A phenylalanine on a β-strand, close to a leucine, a valine and several acidic residues, marks the site considered here on a sugar ABC transporter substrate-binding protein from Gammaproteobacteria. The binder is a 119-residue nanobody, and both chains are numbered sequentially. All structures and binding outcomes are computed rather than measured.

Target sequence: MQVKSLLAIGALVIAGPTFAKEYPVGGPVHVNGMEIASSYLLDIETDPMPMSMDMGKDVIHLETDVHATADNKWGFPADAWIPYLSVDYVVQKVGDSNFLEFGQMLPMSAADGSHYAHSVKMGGPGTYKVTLKYTAPDEKGYERHVDKATALPQWFKPFTETFTFKYPQ

Starting nanobody: QVQLQESGGGLVQPGGSLRLSCAASGFLLSFAYLSWVRQAPGEGREWVSSILRFDDKPYYADSVKGRFTIARDNVKNTLYLLMDSLKSDDTAVYYCARGRSRSSGFVSWGQGTQVTVSS

Each mutant is compared with the parent sequence, the best design up to that point.

## Y33H and Y59M

In CDR1, Y33 hydrogen-bonds to target D88 and the G103 backbone and rests on F102. In CDR2, Y59 lies against target V90 and L100. Versus the parent sequence, the Y33H/Y59M mutant is predicted to be a far weaker binder. It cannot be placed reliably, so lost aromatic packing is only a possible cause.

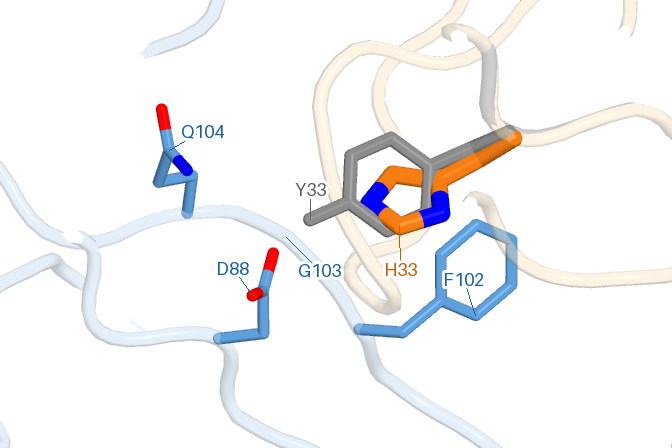
Y33H laid onto the parent pose, with the old side chain gray, the new one orange and target D88, F102 and G103 blue. The close-ups each come from a single predicted structure, whose polar contacts are dashed; the discussion ignores those that don't recur across predictions.

## R53S and S103Y

R53 in CDR2 forms salt bridges with target D88 and E139, while S103 in CDR3 hydrogen-bonds to target E101. Predicted binding after R53S and S103Y is far worse. No dependable pose emerges, and either lost charge pairing or crowding by tyrosine could be responsible.

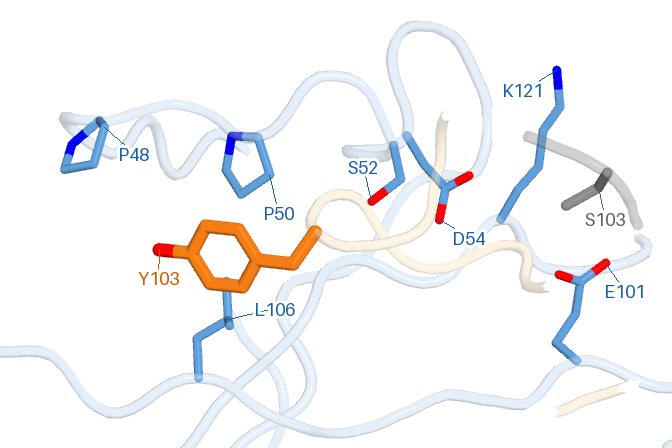
S103Y laid onto the parent pose near target S52, E101 and K121.

## Y33D and R100T

Y33D removes the ring lying on target F102 and G103. R100T, in CDR3, removes a salt bridge to target D54 and contacts with H118. In this mutant, the modelled interaction is strengthened, and both replacements are carried forward. D33 still meets target F102, T100 makes only glancing contacts, and binder F54 gains packing against target T131 and T160. Smaller side chains may let the loops settle, outweighing repulsion between D33 and target D88.

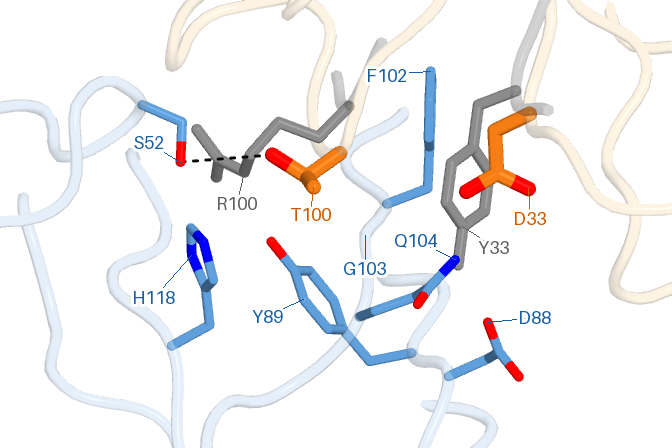
Y33D and R100T with target D88, F102 and H118.

## D33Q and G105S

D33 sits against target F102 near D88, and G105 in CDR3 grazes target S52. Versus the parent sequence, the D33Q/G105S mutant is expected to bind far more weakly. Its pose is uncertain, but removing the like-charge pairing evidently does not guarantee a gain.

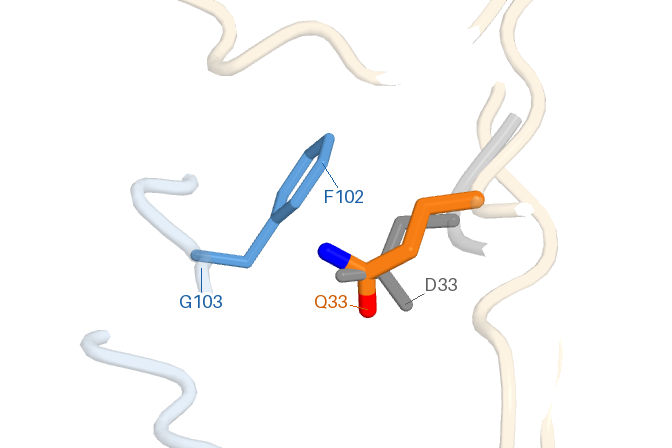
D33Q beside target F102 and G103.

## L52F and R102T

L52 in CDR2 covers target V90 and F102, and R102 in CDR3 hydrogen-bonds to the backbone of target N98. Computed binding after L52F and R102T is far worse. No convincing complex forms, perhaps because a rigid ring overfills the space that leucine occupies.

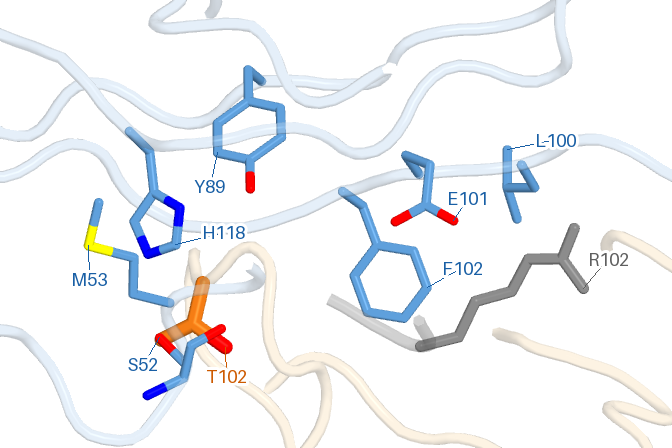
R102T laid onto the parent pose near target L100, E101 and F102.

## S35M and S101W

S35 in CDR1 brushes target F102. S101 in CDR3 hydrogen-bonds to target E101 and pairs with the F102 backbone. In the S35M/S101W mutant, the predicted interaction is greatly weakened. The pose is unresolved, and two enlarged side chains may crowd the target strand.

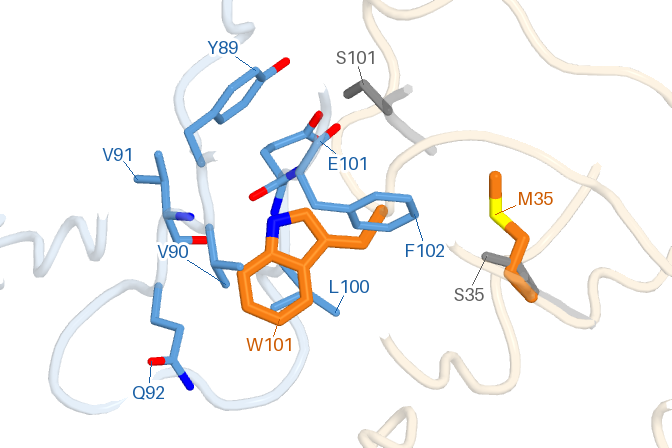
S35M and S101W laid onto the parent pose near target V90, E101 and F102.

## Y59W and R102F

Y59 leans on target L100, and R102 bonds to the target N98 backbone. Versus the parent sequence, the Y59W/R102F mutant is predicted to be much the weaker binder. Without a trustworthy pose, the contacts cannot explain the loss.

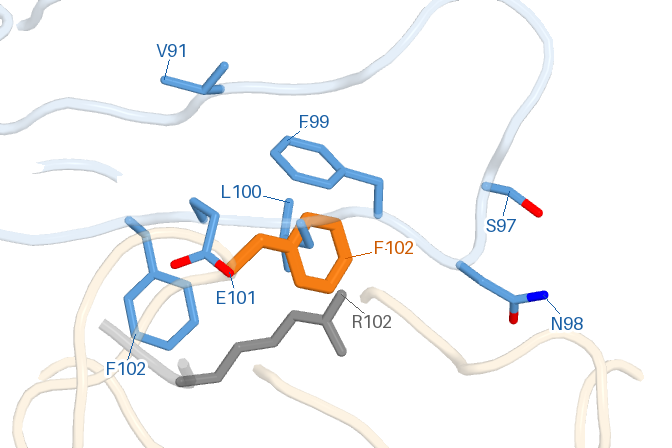
R102F laid onto the parent pose near target N98, F99 and L100.

## F54I and S104Q

F54 in CDR2 lies across target D88, V90, T131, K133 and T160, while S104 in CDR3 skims target E101 and the loop around S52. Predicted binding after F54I and S104Q is better, and both are retained. I54 gains target Y89 but loses T160 and a backbone hydrogen bond to K133, while binder Q104 only grazes target E101. An aliphatic side chain may fit these strands better, although neither replacement is tested alone.

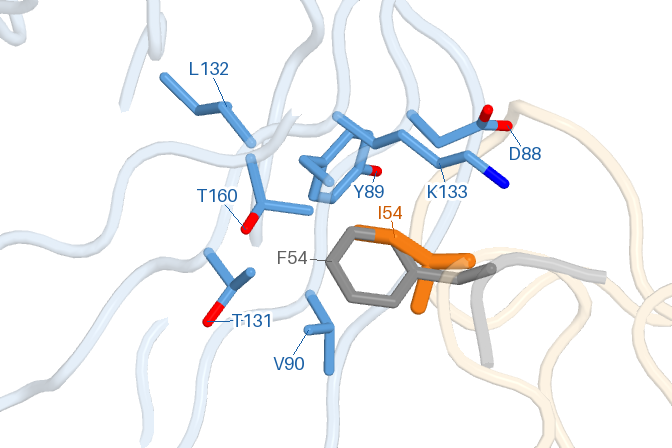
F54I among target D88, Y89, V90, T131 and K133.

## S50M and S101G

S50 in CDR2 lightly touches target L100 and F102, and S101 has no persistent contact in this parent. In the S50M/S101G mutant, the modelled interaction is greatly weakened. M50 presses on target F102 and G101 pairs with the backbone of target Q104, but L52 loses target V90 and S103 loses target E101. The added bulk may push the nanobody out of register.

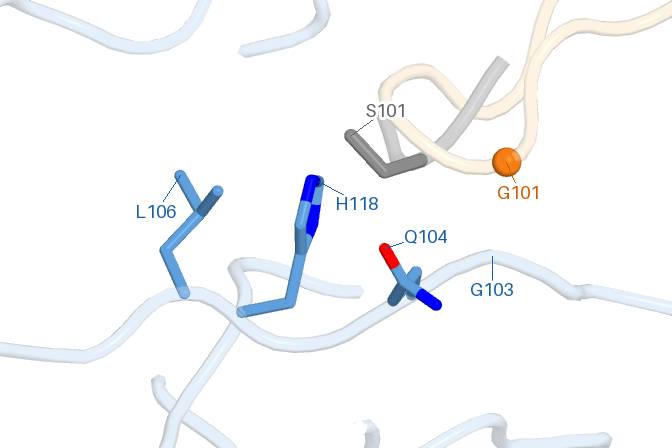
S101G near target G103, Q104 and H118.

## S50E and L52N

S50 borders target L100 and F102, and L52 rests on target V90 and F102. Versus the parent sequence, the S50E/L52N mutant is expected to bind far more weakly. It has no reliable pose, plausibly because burying charged and polar groups against a hydrophobic patch is costly.

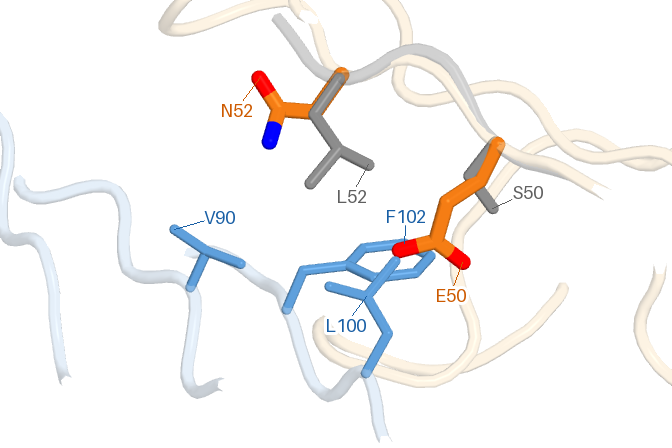
S50E and L52N laid onto the parent pose over target V90, L100 and F102.

## I54M and T100G

I54 spans target D88 to V90, T131 and K133, while T100 scarcely reaches target F102 and G103. Computed binding after I54M and T100G is better, and both enter the parent sequence. M54 keeps that packing and restores the backbone bond to target K133. D33 now hydrogen-bonds to target Q104, and Y59 regains target V90. Methionine's flexibility, the room left by glycine, or both may allow a closer fit.

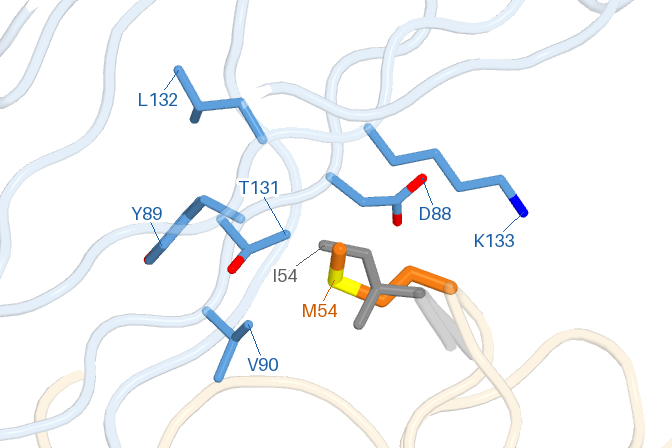
I54M among target D88, Y89, V90, T131 and K133.

## K57L and S101G

K57 in CDR2 has no lasting target contact, and S101 hydrogen-bonds to target E101. In the K57L/S101G mutant, the predicted interaction is roughly preserved, and the parent sequence stands. L57 remains unengaged, while G101 pairs with the target F102 backbone, perhaps compensating for the lost hydroxyl. This suggests that S50M drives the earlier S50M/S101G loss, though the parents differ.

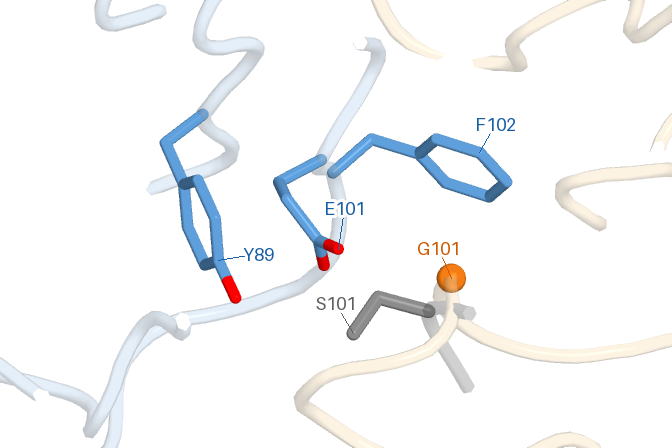
S101G beside target Y89, E101 and F102.

## S35Y and S101W

S35 just reaches target F102, and S101 bonds to target E101. Versus the parent sequence, the S35Y/S101W mutant is predicted to be a far weaker binder. Enlarging both serines again leaves no credible pose, consistent with limited room at one or both positions.

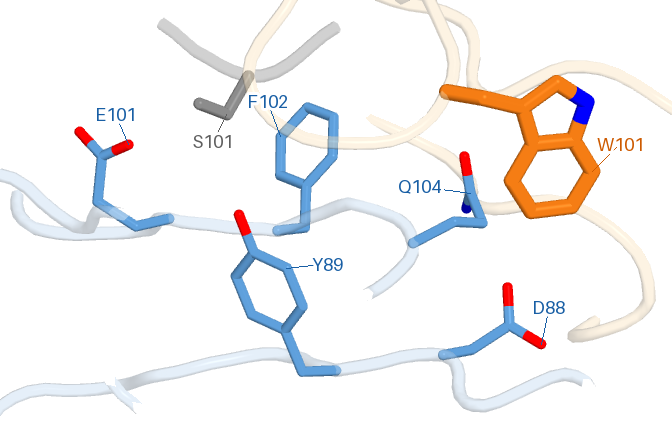
S101W laid onto the parent pose near target Y89, E101 and F102.

## M54Q and R102E

M54 covers the patch around target V90 and K133, and R102 bonds to the target N98 backbone. Predicted binding after M54Q and R102E is worse. Q54 hydrogen-bonds to the backbones of target D88 and T131 but packs less broadly, E102 finds no stable partner, and D33 loses target Q104. Reduced nonpolar contact or added negative charge near an acidic surface could account for this.

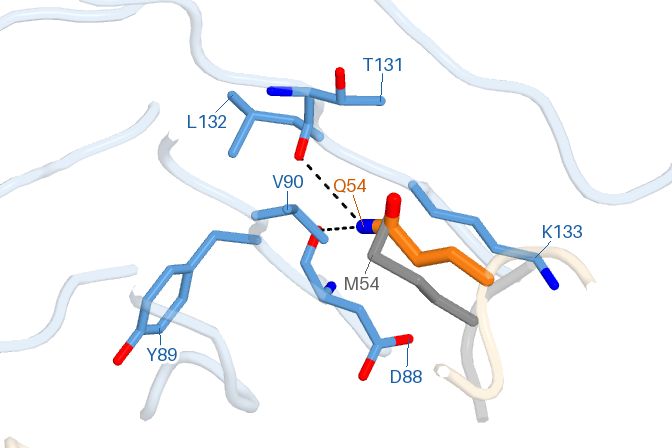
M54Q among target D88, V90, T131 and K133.

## Y59R and R102L

Y59 lies on target V90, Q92 and L100, while R102 holds the target N98 backbone. In the Y59R/R102L mutant, the modelled interaction is about preserved, and neither replacement is kept. R59 retains only target L100, and L102 makes no consistent contact. Neither the tyrosine ring nor the arginine's hydrogen bond therefore appears indispensable.

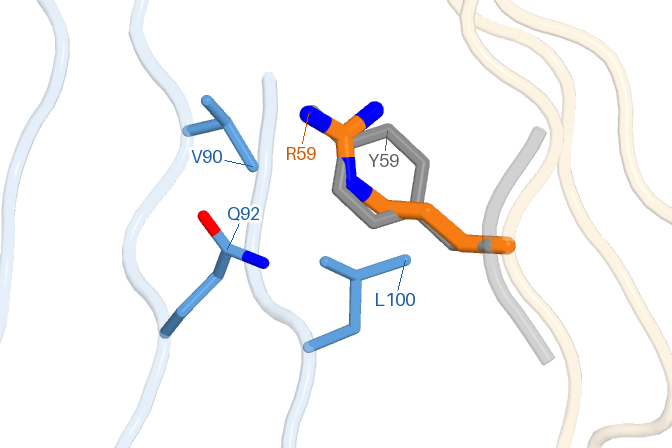
Y59R near target V90, Q92 and L100.

## R53Y and Q104L

R53 forms a salt bridge with target D88 and touches target Q104, while the binder's own Q104 rests on target H118. Versus the parent sequence, the R53Y/Q104L mutant is expected to bind far more weakly. Y53 hydrogen-bonds to target E139 and L104 lies along target S119 to K121, but Y59 loses target V90 and Q92. The new contacts apparently cannot offset the lost salt bridge and packing.

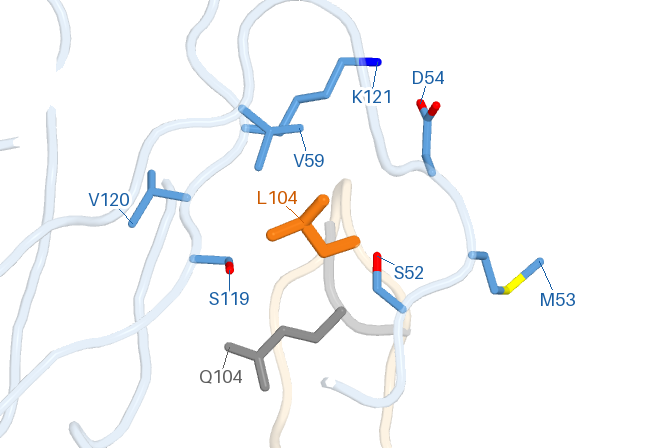
Binder Q104L near target S52, S119, V120 and K121.

The best design overall carries Y33D, F54M, R100G and S104Q. It has a confidently modelled interface and is predicted to bind far better than the start.

Final sequence: QVQLQESGGGLVQPGGSLRLSCAASGFLLSFADLSWVRQAPGEGREWVSSILRMDDKPYYADSVKGRFTIARDNVKNTLYLLMDSLKSDDTAVYYCARGGSRSQGFVSWGQGTQVTVSS

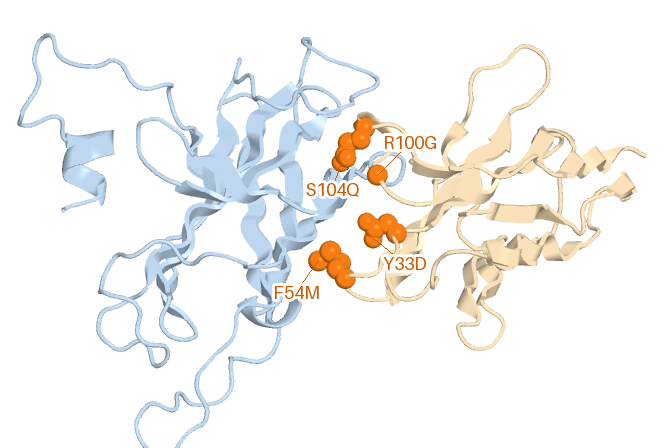
The final complex, with the target pale blue, the binder pale orange and side chains that differ from the start as orange spheres.

The predictions favor a binder that covers target V90, L100 and F102 without crowding them, using a small residue at 50, leucine at 52 and tyrosine, or possibly arginine, at 59. They also favor a flexible nonpolar side chain at 54 against target T131 and K133, arginine at 53 opposite target D88, and aspartate at 33 together with a small residue at 100. Serine or glycine suits position 101, and S103 bonds to target E101. Framework W47, D62 and K65 contact the target loop from S97 to L100 but are untested, while positions 57 and 102 tolerate leucine.

Because all replacements come in pairs, these individual preferences remain inferences. The predictions argue against added bulk at 35 and 101 together, large or strongly polar replacements at 50 and 52, and loss of the arginine at 53.